# Shaping a minibinder against CheD

Our target is the probable chemoreceptor glutamine deamidase CheD, from bacteria.

Target sequence: MGPKQSNSNAISLMTAVNCSEMKISTNPVETLVAFSIGSGMGVTAHDPVCGVGGILNFMLPDSSSANGVNPERVPFMFADTGIPAFLEALYAQDAQPGRLKVVIAGGAHILDQANAYNIGLKNIEALKARFNAYNLRIHHENTGGSNSRTLSLEIGSGCSSIKIFGEREEKV

Starting binder sequence: MESDVEYVARELAYFQKKVKARGTEDPEVAFLVSEWNFLLRVPLPPEIFRVFVREFMEKLKELRARLE

Predicted complex (target, then binder):
Amino acid sequence: MGPKQSNSNAISLMTAVNCSEMKISTNPVETLVAFSIGSGMGVTAHDPVCGVGGILNFMLPDSSSANGVNPERVPFMFADTGIPAFLEALYAQDAQPGRLKVVIAGGAHILDQANAYNIGLKNIEALKARFNAYNLRIHHENTGGSNSRTLSLEIGSGCSSIKIFGEREEKV
Amino acid sequence: MESDVEYVARELAYFQKKVKARGTEDPEVAFLVSEWNFLLRVPLPPEIFRVFVREFMEKLKELRARLE
């Protein structure tokens, strides 16, 4: 085996996870980032035994929320199609349900009068209902309220971080 | 009067110019451009679209504070 990257001067790689995307990685120098999550949801998941992690960045609670959008073409836009597909992608990389560390962020209600449906609350409920049905634990959450969040996952350490503008980063 | 969509487009163009003038990459600016193009392509119901546009405007305010 060649020399490992050391803890000093290590090259890091930042990879964005856009709205309605998910990304999986086993690269220990990679950090996945979901920027500025409002009423949508960011989900990190990491298996420390096999070193796989990922972020899902979904927008809406179920595929019926957006008539005219084909959920088969954008499965990660919705909790109902995106969460099972995200988990299956992790399991395809040998992640195990009982080992997953899961962190969630988002579900904000940023503008009171503009969001009569409270998309944020519905996303939180949809995510929790799915995780409950799968018997999966959520390790940490930073949800609701009125602030956007940037959620990241360092693949090598399994550390998630949550950043609200003007506040210190929360590391989990 | 400038619509919310026109406002977002103008602000993104400003930030892309600012980042280019600095000669650096800014992954948040690149992300926001990509997210905006996605929002314009997806046929969201109008009420839902308006929510995400207004959220996007808040993201732009935060970005302006960081880049100024």
């Amino acid at each position: 085996m060649g020399p490992k990257q050391s803890n000093s001067n290590a090259i890091s790689l930042m990879t964005a996870v856009n709205c309605s995307e998910m990304k999986i990685s086993t690269n220990p120098v990679e950090t996945l980032v979901a920027f500025s999550i409002g009423s949508g949801m960011g989900v990190t998941a990491h298996d420390p035994v096999c070193g796989v992690g990922g972020i899902l960045n979904f927008m809406l609670p179920d595929s019926s929320s957006a008539n005219g959008v084909n959920p088969e073409r954008v499965p990660f836009m919705f909790a109902d199609t995106g969460i099972p597909a995200f988990l299956e992608a992790l399991y395809a990389q040998d992640a195990q349900p009982g080992r997953l560390k899961v962190v969630i962020a988002g579900g904000a209600h940023i503008l009171d009068q503009a969001n009569a449906y409270n998309i944020g609350l519905k996303n939180i409920e949809a995510l929790k209902a799915r995780f409950n049905a799968y018997n999966l634990r959520i390790h940490h959450e930073n949800t609701g309220g009125s602030n956007s969040r940037t959620l990241s996952l360092e693949i090598g350490s399994g550390c998630s971080s949550i950043k609200i503008f003007g506040e210190r980063e929360e590391k989990v | 009067m400038e619509s919310d969509v026109e406002y977002v487009a103008r602000e993104l163009a400003y930030f892309q110019k600012k980042v280019k003038a600095r000669g650096t990459e800014d992954p948040e600016v690149a992300f926001l451009v990509s997210e905006w193009n996605f929002l314009l392509r997806v046929p969201l119901p109008p009420e839902i679209f308006r929510v995400f546009v207004r959220e996007f405007m808040e993201k732009l305010k935060e970005l302006r504070a960081r880049l100024e």

Every structure and binding outcome we discuss comes from computation, and none has been measured.

## The two contacting helices

We begin with E28M/S34K/E55D/K61A, and predicted binding is stronger than for the starting design. On binder helix 2, M28 stays against target F35 but gives up the glutamate's hydrogen bond to target S36. K34 trades a hydrogen bond to target N18 for simple contact and forms a salt bridge with target E21. On helix 3, the shorter D55 keeps its hydrogen bonds to target S39 while letting go of I110. Position 61 has no lasting contact before or after.

Nearby, the backbone of binder F31 gains a hydrogen bond to target N18, and binder E35 gains one to the backbone of target C19. We cannot credit any single change, and all four go forward as the running best.

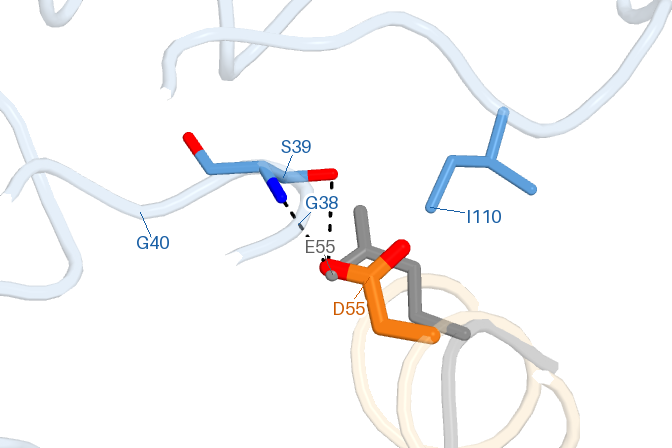
E55D beside target G38, S39, G40 and I110, with the old side chain in gray, the new one in orange and target residues in blue. These views use one predicted model apiece and draw its polar contacts as dashes; only those that persist from model to model count as bonds in the text.

## Helix 2 and the target's N18 to S20 stretch

Next comes E35N, which leaves predicted binding about the same. The binder's asparagine preserves the hydrogen bond to the target's C19 backbone and adds one to N18, although the binder loses its F31 backbone bond and K34 salt bridge. This suggests that position 35 can do its job without a negative charge. The running best keeps E35.

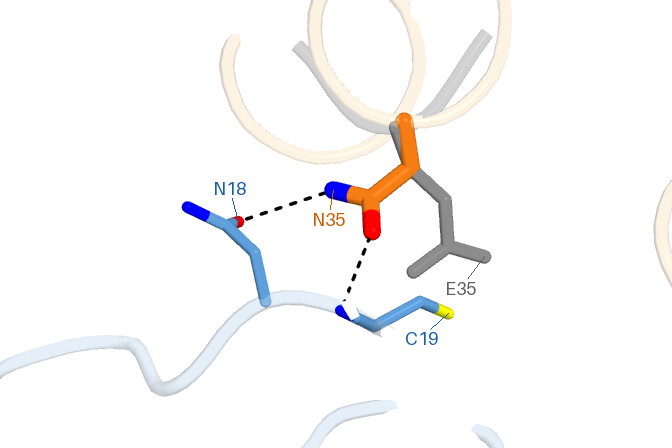
Binder change E35N with target N18 and C19.

With E35L, the binder is predicted to bind more weakly. Leucine still touches target C19, but its hydrocarbon side chain cannot form the hydrogen bond, and binder F31 also loses its backbone bond to target N18. Comparing leucine with asparagine, we can infer that this spot rewards a polar group able to pair with the target's backbone.

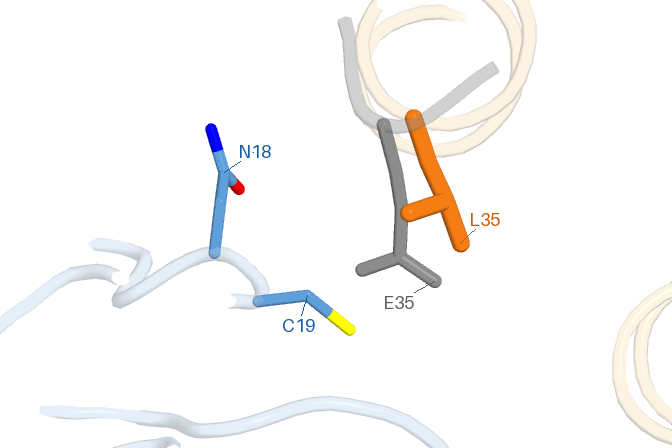
Binder change E35L beside target N18 and C19.

One helical turn along, F38Y is inferior by the score. Binder F38 rests against target C19 and S20. Tyrosine keeps that footing, reaches target M77 and hydrogen bonds to S20. Meanwhile, binder E35 loses its bond to C19, and binder L44 parts from M77. The added hydroxyl may cost the neighboring residues more than its own bond is worth.

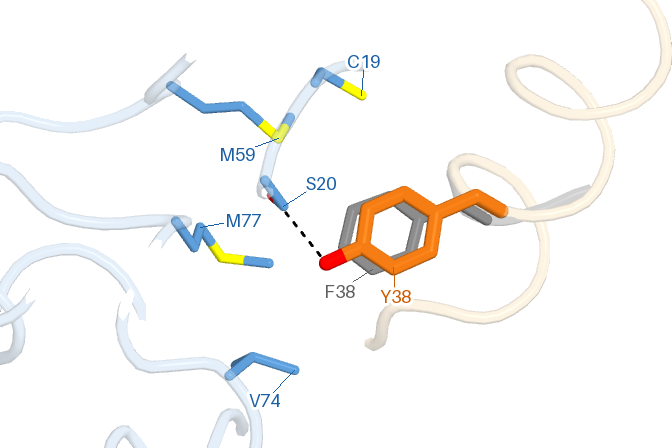
F38Y among target C19, S20, M59, V74 and M77.

The variant F31R/E35K/V42A/E47V makes predicted binding far weaker. In the running best, F31 lies over target A16, N18 and F35, E35 bonds to target C19, V42 meets target M77, and E47 bonds to target Y117. The altered binder cannot be placed reliably on the target, so we have no new contacts to interpret and cannot say which change does the damage.

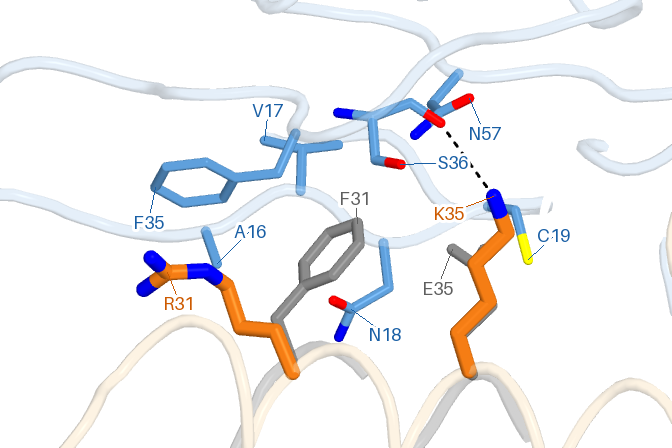
F31R and E35K, shown with target residues including A16, N18, C19 and F35.

Back at position 38, F38H is predicted to bind far more weakly. Histidine leaves target S20 for N18 and makes its own hydrogen bond to the C19 backbone, while binder E35 loses that bond. Tyrosine and histidine thus both add a hydrogen bond at the expense of an existing one. A plausible reading is that a nonpolar ring suits this position because it leaves the adjacent polar pairing alone.

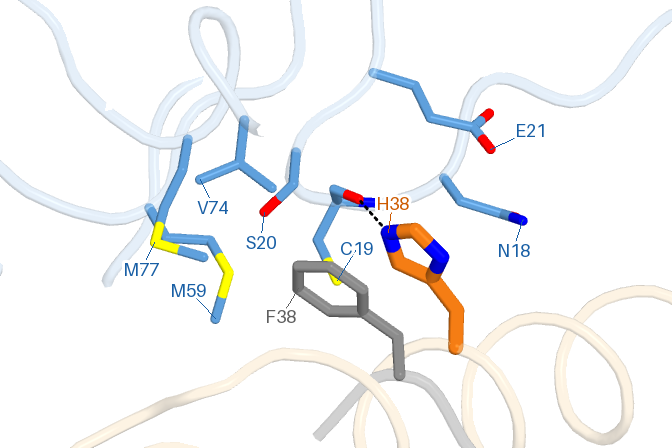
F38H with the target's N18 to E21 stretch, M59, V74 and M77.

## Along helix 3

Near the start of helix 3, E47F makes no appreciable difference to predicted binding. The binder's glutamate touches target Y117 and hydrogen bonds to it, whereas phenylalanine offers contact alone. Either the bond contributes little or the ring makes up for it. We stay with E47.

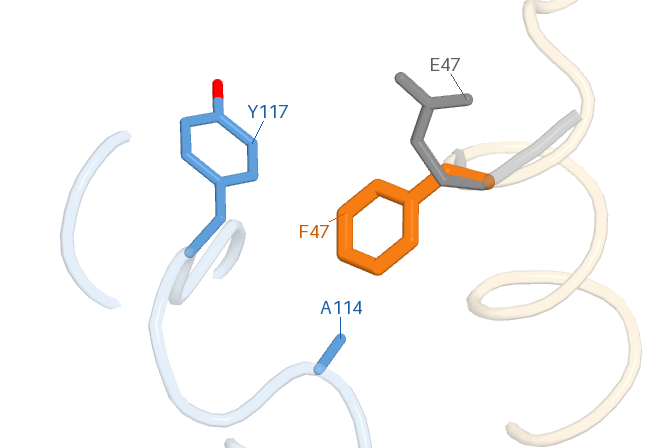
Binder change E47F near target A114 and Y117.

Now we take F52L, and predicted binding is much weaker. The ring of binder F52 spans target S39, M59, L60 and I119, a largely hydrophobic patch, while the smaller leucine holds only M59. Helix 2 is affected too, losing the hydrogen bonds from the F31 backbone to target N18 and from E35 to target C19. The penalty may therefore reflect both poorer local filling and a disturbance across the interface.

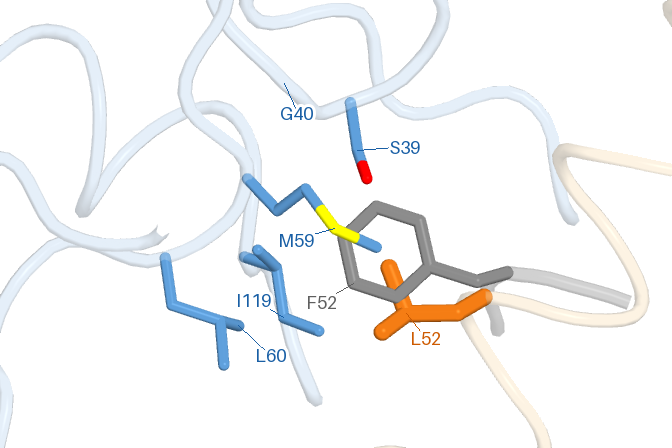
F52L against target S39, G40, M59, L60 and I119.

R54S comes out about level by the score. The binder's arginine leans against target L111, and serine contacts target Q113 instead. Removing a long, charged side chain has little apparent cost here, but it brings no gain, so R54 stays.

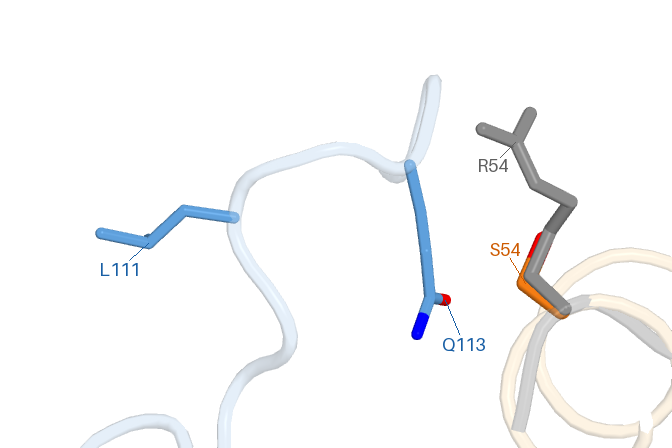
Binder change R54S with target L111 and Q113.

The more conservative R54K is predicted to bind about as tightly as the running best. Lysine keeps the charge but finds no consistent partner on the target, while binder F38 picks up target M77. Together, these two variants suggest that the contact with target L111 is dispensable. Neither is carried forward.

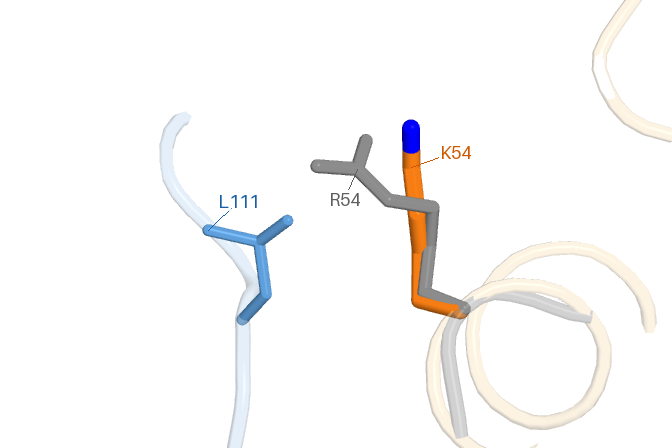
Binder change R54K next to target L111.

## The connecting loop and the start of helix 2

In the loop between helices 2 and 3, V42S weakens predicted binding. Binder V42 sits against target M77, which serine only grazes. Binder F38 gains contact with that methionine, but apparently this is not enough to compensate. Valine's branched hydrocarbon is probably a better partner for the nonpolar methionine than a small hydroxyl side chain is.

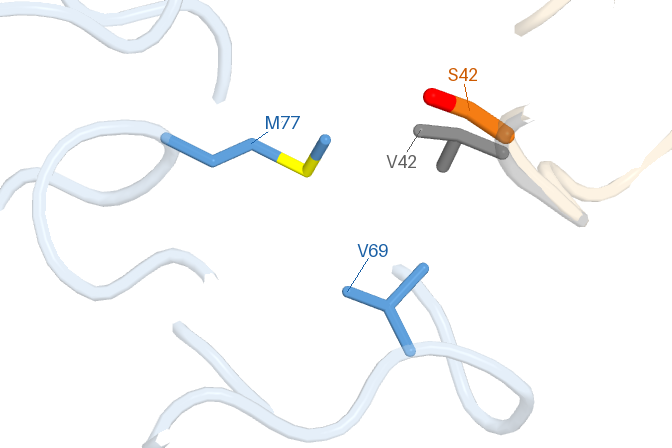
Binder change V42S with target V69 and M77.

At the start of helix 2, P27I is predicted to bind more tightly. Proline only brushes target M14 and F35, whereas isoleucine settles against both and extends to target A16. Because this change comes alone, we can give it the credit. The likely reason is that a larger, branched side chain covers more of this hydrophobic surface. I27 joins the running best.

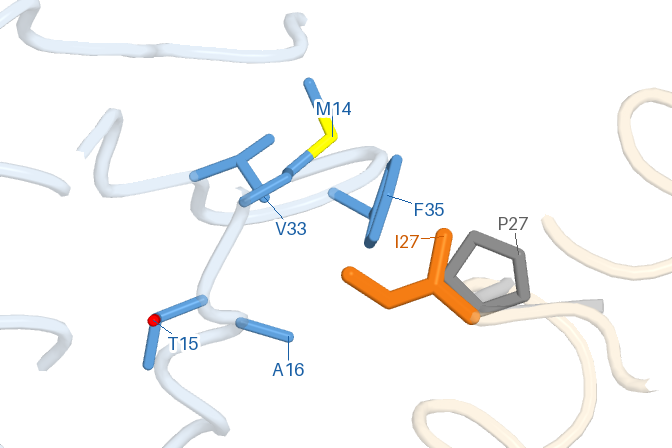
P27I among target M14, T15, A16, V33 and F35.

## Side chains across both helices

The combination K34R/E35K/E58M/A65I is far inferior by the score. Binder R34 lacks the salt bridge to target E21, and K35, with its charge reversed, bonds to the backbone of target S36 instead of C19. On helix 3, M58 and I65 keep their predecessors' partners, target I110 and F165 respectively. A new salt bridge from binder R54 to target D112 does not rescue the variant. The rearrangement on helix 2 is a reasonable suspect, though no change is isolated.

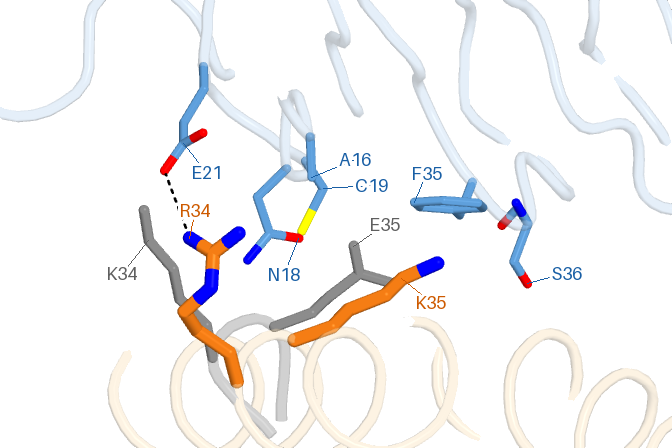
E35K and K34R with target residues including N18, C19, E21 and S36.

With E58Q, predicted binding is essentially unchanged. Glutamine lies against target I110 just as glutamate does, and binder E62 gains a hydrogen bond to target S148. The two side chains have similar shapes, so the contact probably depends little on charge. The running best retains E58.

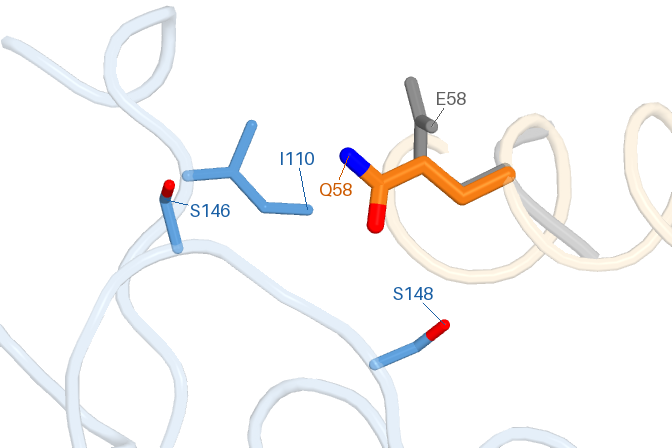
Binder change E58Q near target I110, S146 and S148.

For F31L/E35Q/F38L/E62Q, predicted binding is weaker. Binder L31 preserves most of the phenylalanine's contacts, and Q62 exchanges contact with target F165 for a hydrogen bond to target S148. L38 leaves target C19 and S20 for M77. Q35, although polar, does not bond to the C19 backbone. We cannot divide the blame, but we again see the loss of that bond accompanying a poorer prediction.

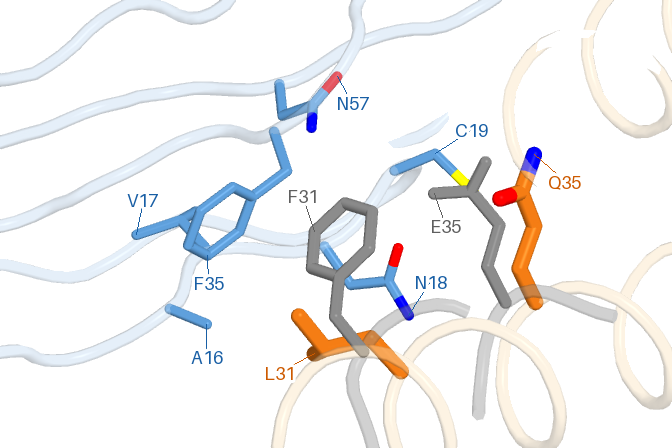
F31L and E35Q with the target's A16 to C19 stretch, F35 and N57.

The single change F31S is superior by the score. The binder's large ring covers target A16, V17, N18 and F35, with the hydrogen bond to N18 coming from its backbone. Serine gives up A16 and V17, keeps F35, and bonds to N18 through its side chain. Binder E35 now touches N18 as well, while binder K34 loses both N18 and its salt bridge to target E21.

Perhaps a small polar residue fits the target's asparagine better and lets the helix settle differently. Covering more target residues is evidently not always an advantage. S31 enters the running best.

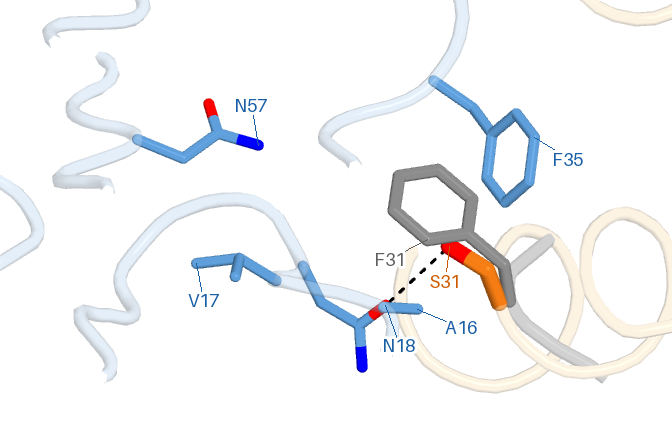
F31S beside target A16, V17, N18, F35 and N57.

## The loop and the middle of helix 3

In the binder's loop, P43G is predicted to bind about equally well. Proline rests on target G68 and V69, while glycine makes only glancing contact with target N67 and V69. Neither the proline's contact nor its rigidity seems essential, in contrast to the sensitivity we saw next door at position 42. P43 is kept.

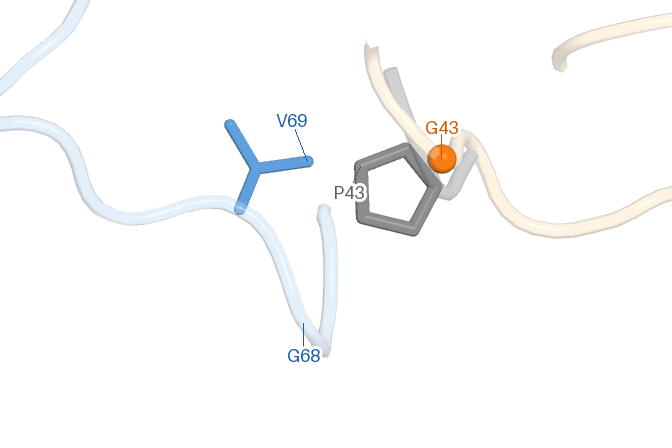
Binder change P43G with target G68 and V69.

We revisit F52L, now in a binder carrying I27 and S31, and predicted binding stays about the same. Where phenylalanine sits firmly against target M59, L60 and I119, leucine only skims S39, M59 and I119, and the binder's loop loses some contact with target V69 and A66.

Earlier, this same change carried a large penalty. Local contact thins both times, so that alone cannot explain the difference. This time helix 2 loses no hydrogen bonds, which may mean that it is now more securely seated. F52 remains.

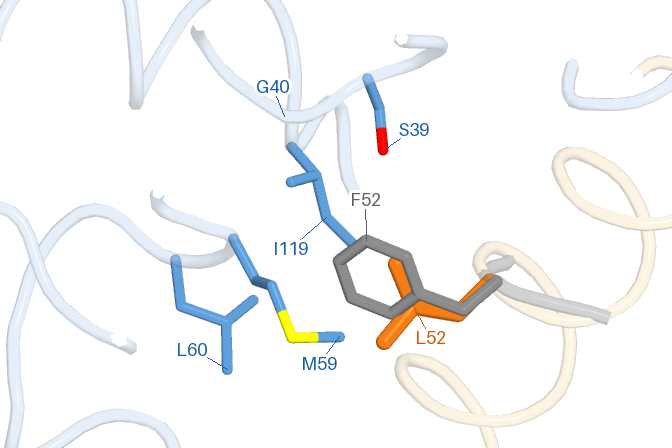
F52L with target S39, G40, M59, L60 and I119.

## The whole interface

The overall best design carries P27I/E28M/F31S/S34K/E55D/K61A. It is predicted to bind far more tightly than the starting binder, and its interface is modelled with confidence.

Final binder sequence: MESDVEYVARELAYFQKKVKARGTEDIMVASLVKEWNFLLRVPLPPEIFRVFVRDFMEKLAELRARLE

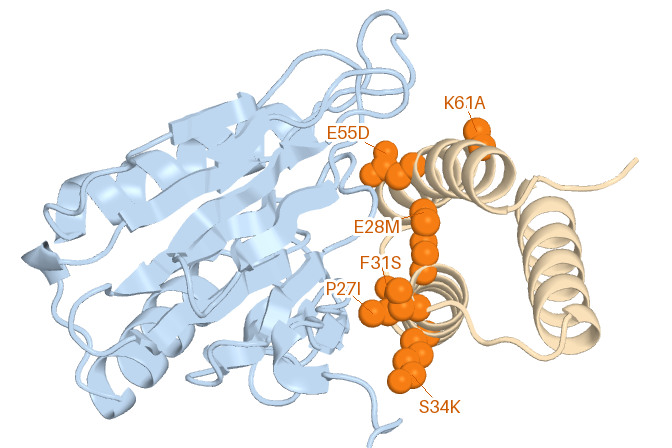
The final complex, with the target in pale blue, the binder in pale orange and side chains that differ from the start as orange spheres.

So what does CheD want from a binder? On helix 2, the predictions favor a branched hydrophobic residue at position 27, over target M14, A16 and F35, and a small hydrogen-bonding residue at 31, facing target N18. Single changes support both. At binder position 35, they favor glutamate or asparagine bonded to the target's C19 backbone, and every variant that loses this bond fares worse. At 38, they favor phenylalanine, which ends up among target S20, M59, V74 and M77.

In the binder's loop, the predictions favor nonpolar V42 against target M77. On helix 3, I48 and F52 cover the hydrophobic patch around target L60 and I119, although the need for the ring depends on the rest of the binder. Binder D55, K59 and E62 add hydrogen bonds around target S39 and S36, but their individual worth is untested. Binder positions 43, 47, 54 and 58 tolerate the single changes tried.

The predictions argue against leucine, and probably lysine, at binder position 35, against polar rings at 38, and against serine at 42. More generally, they caution us against adding a hydrogen bond at the cost of the one already made to the target's C19 backbone.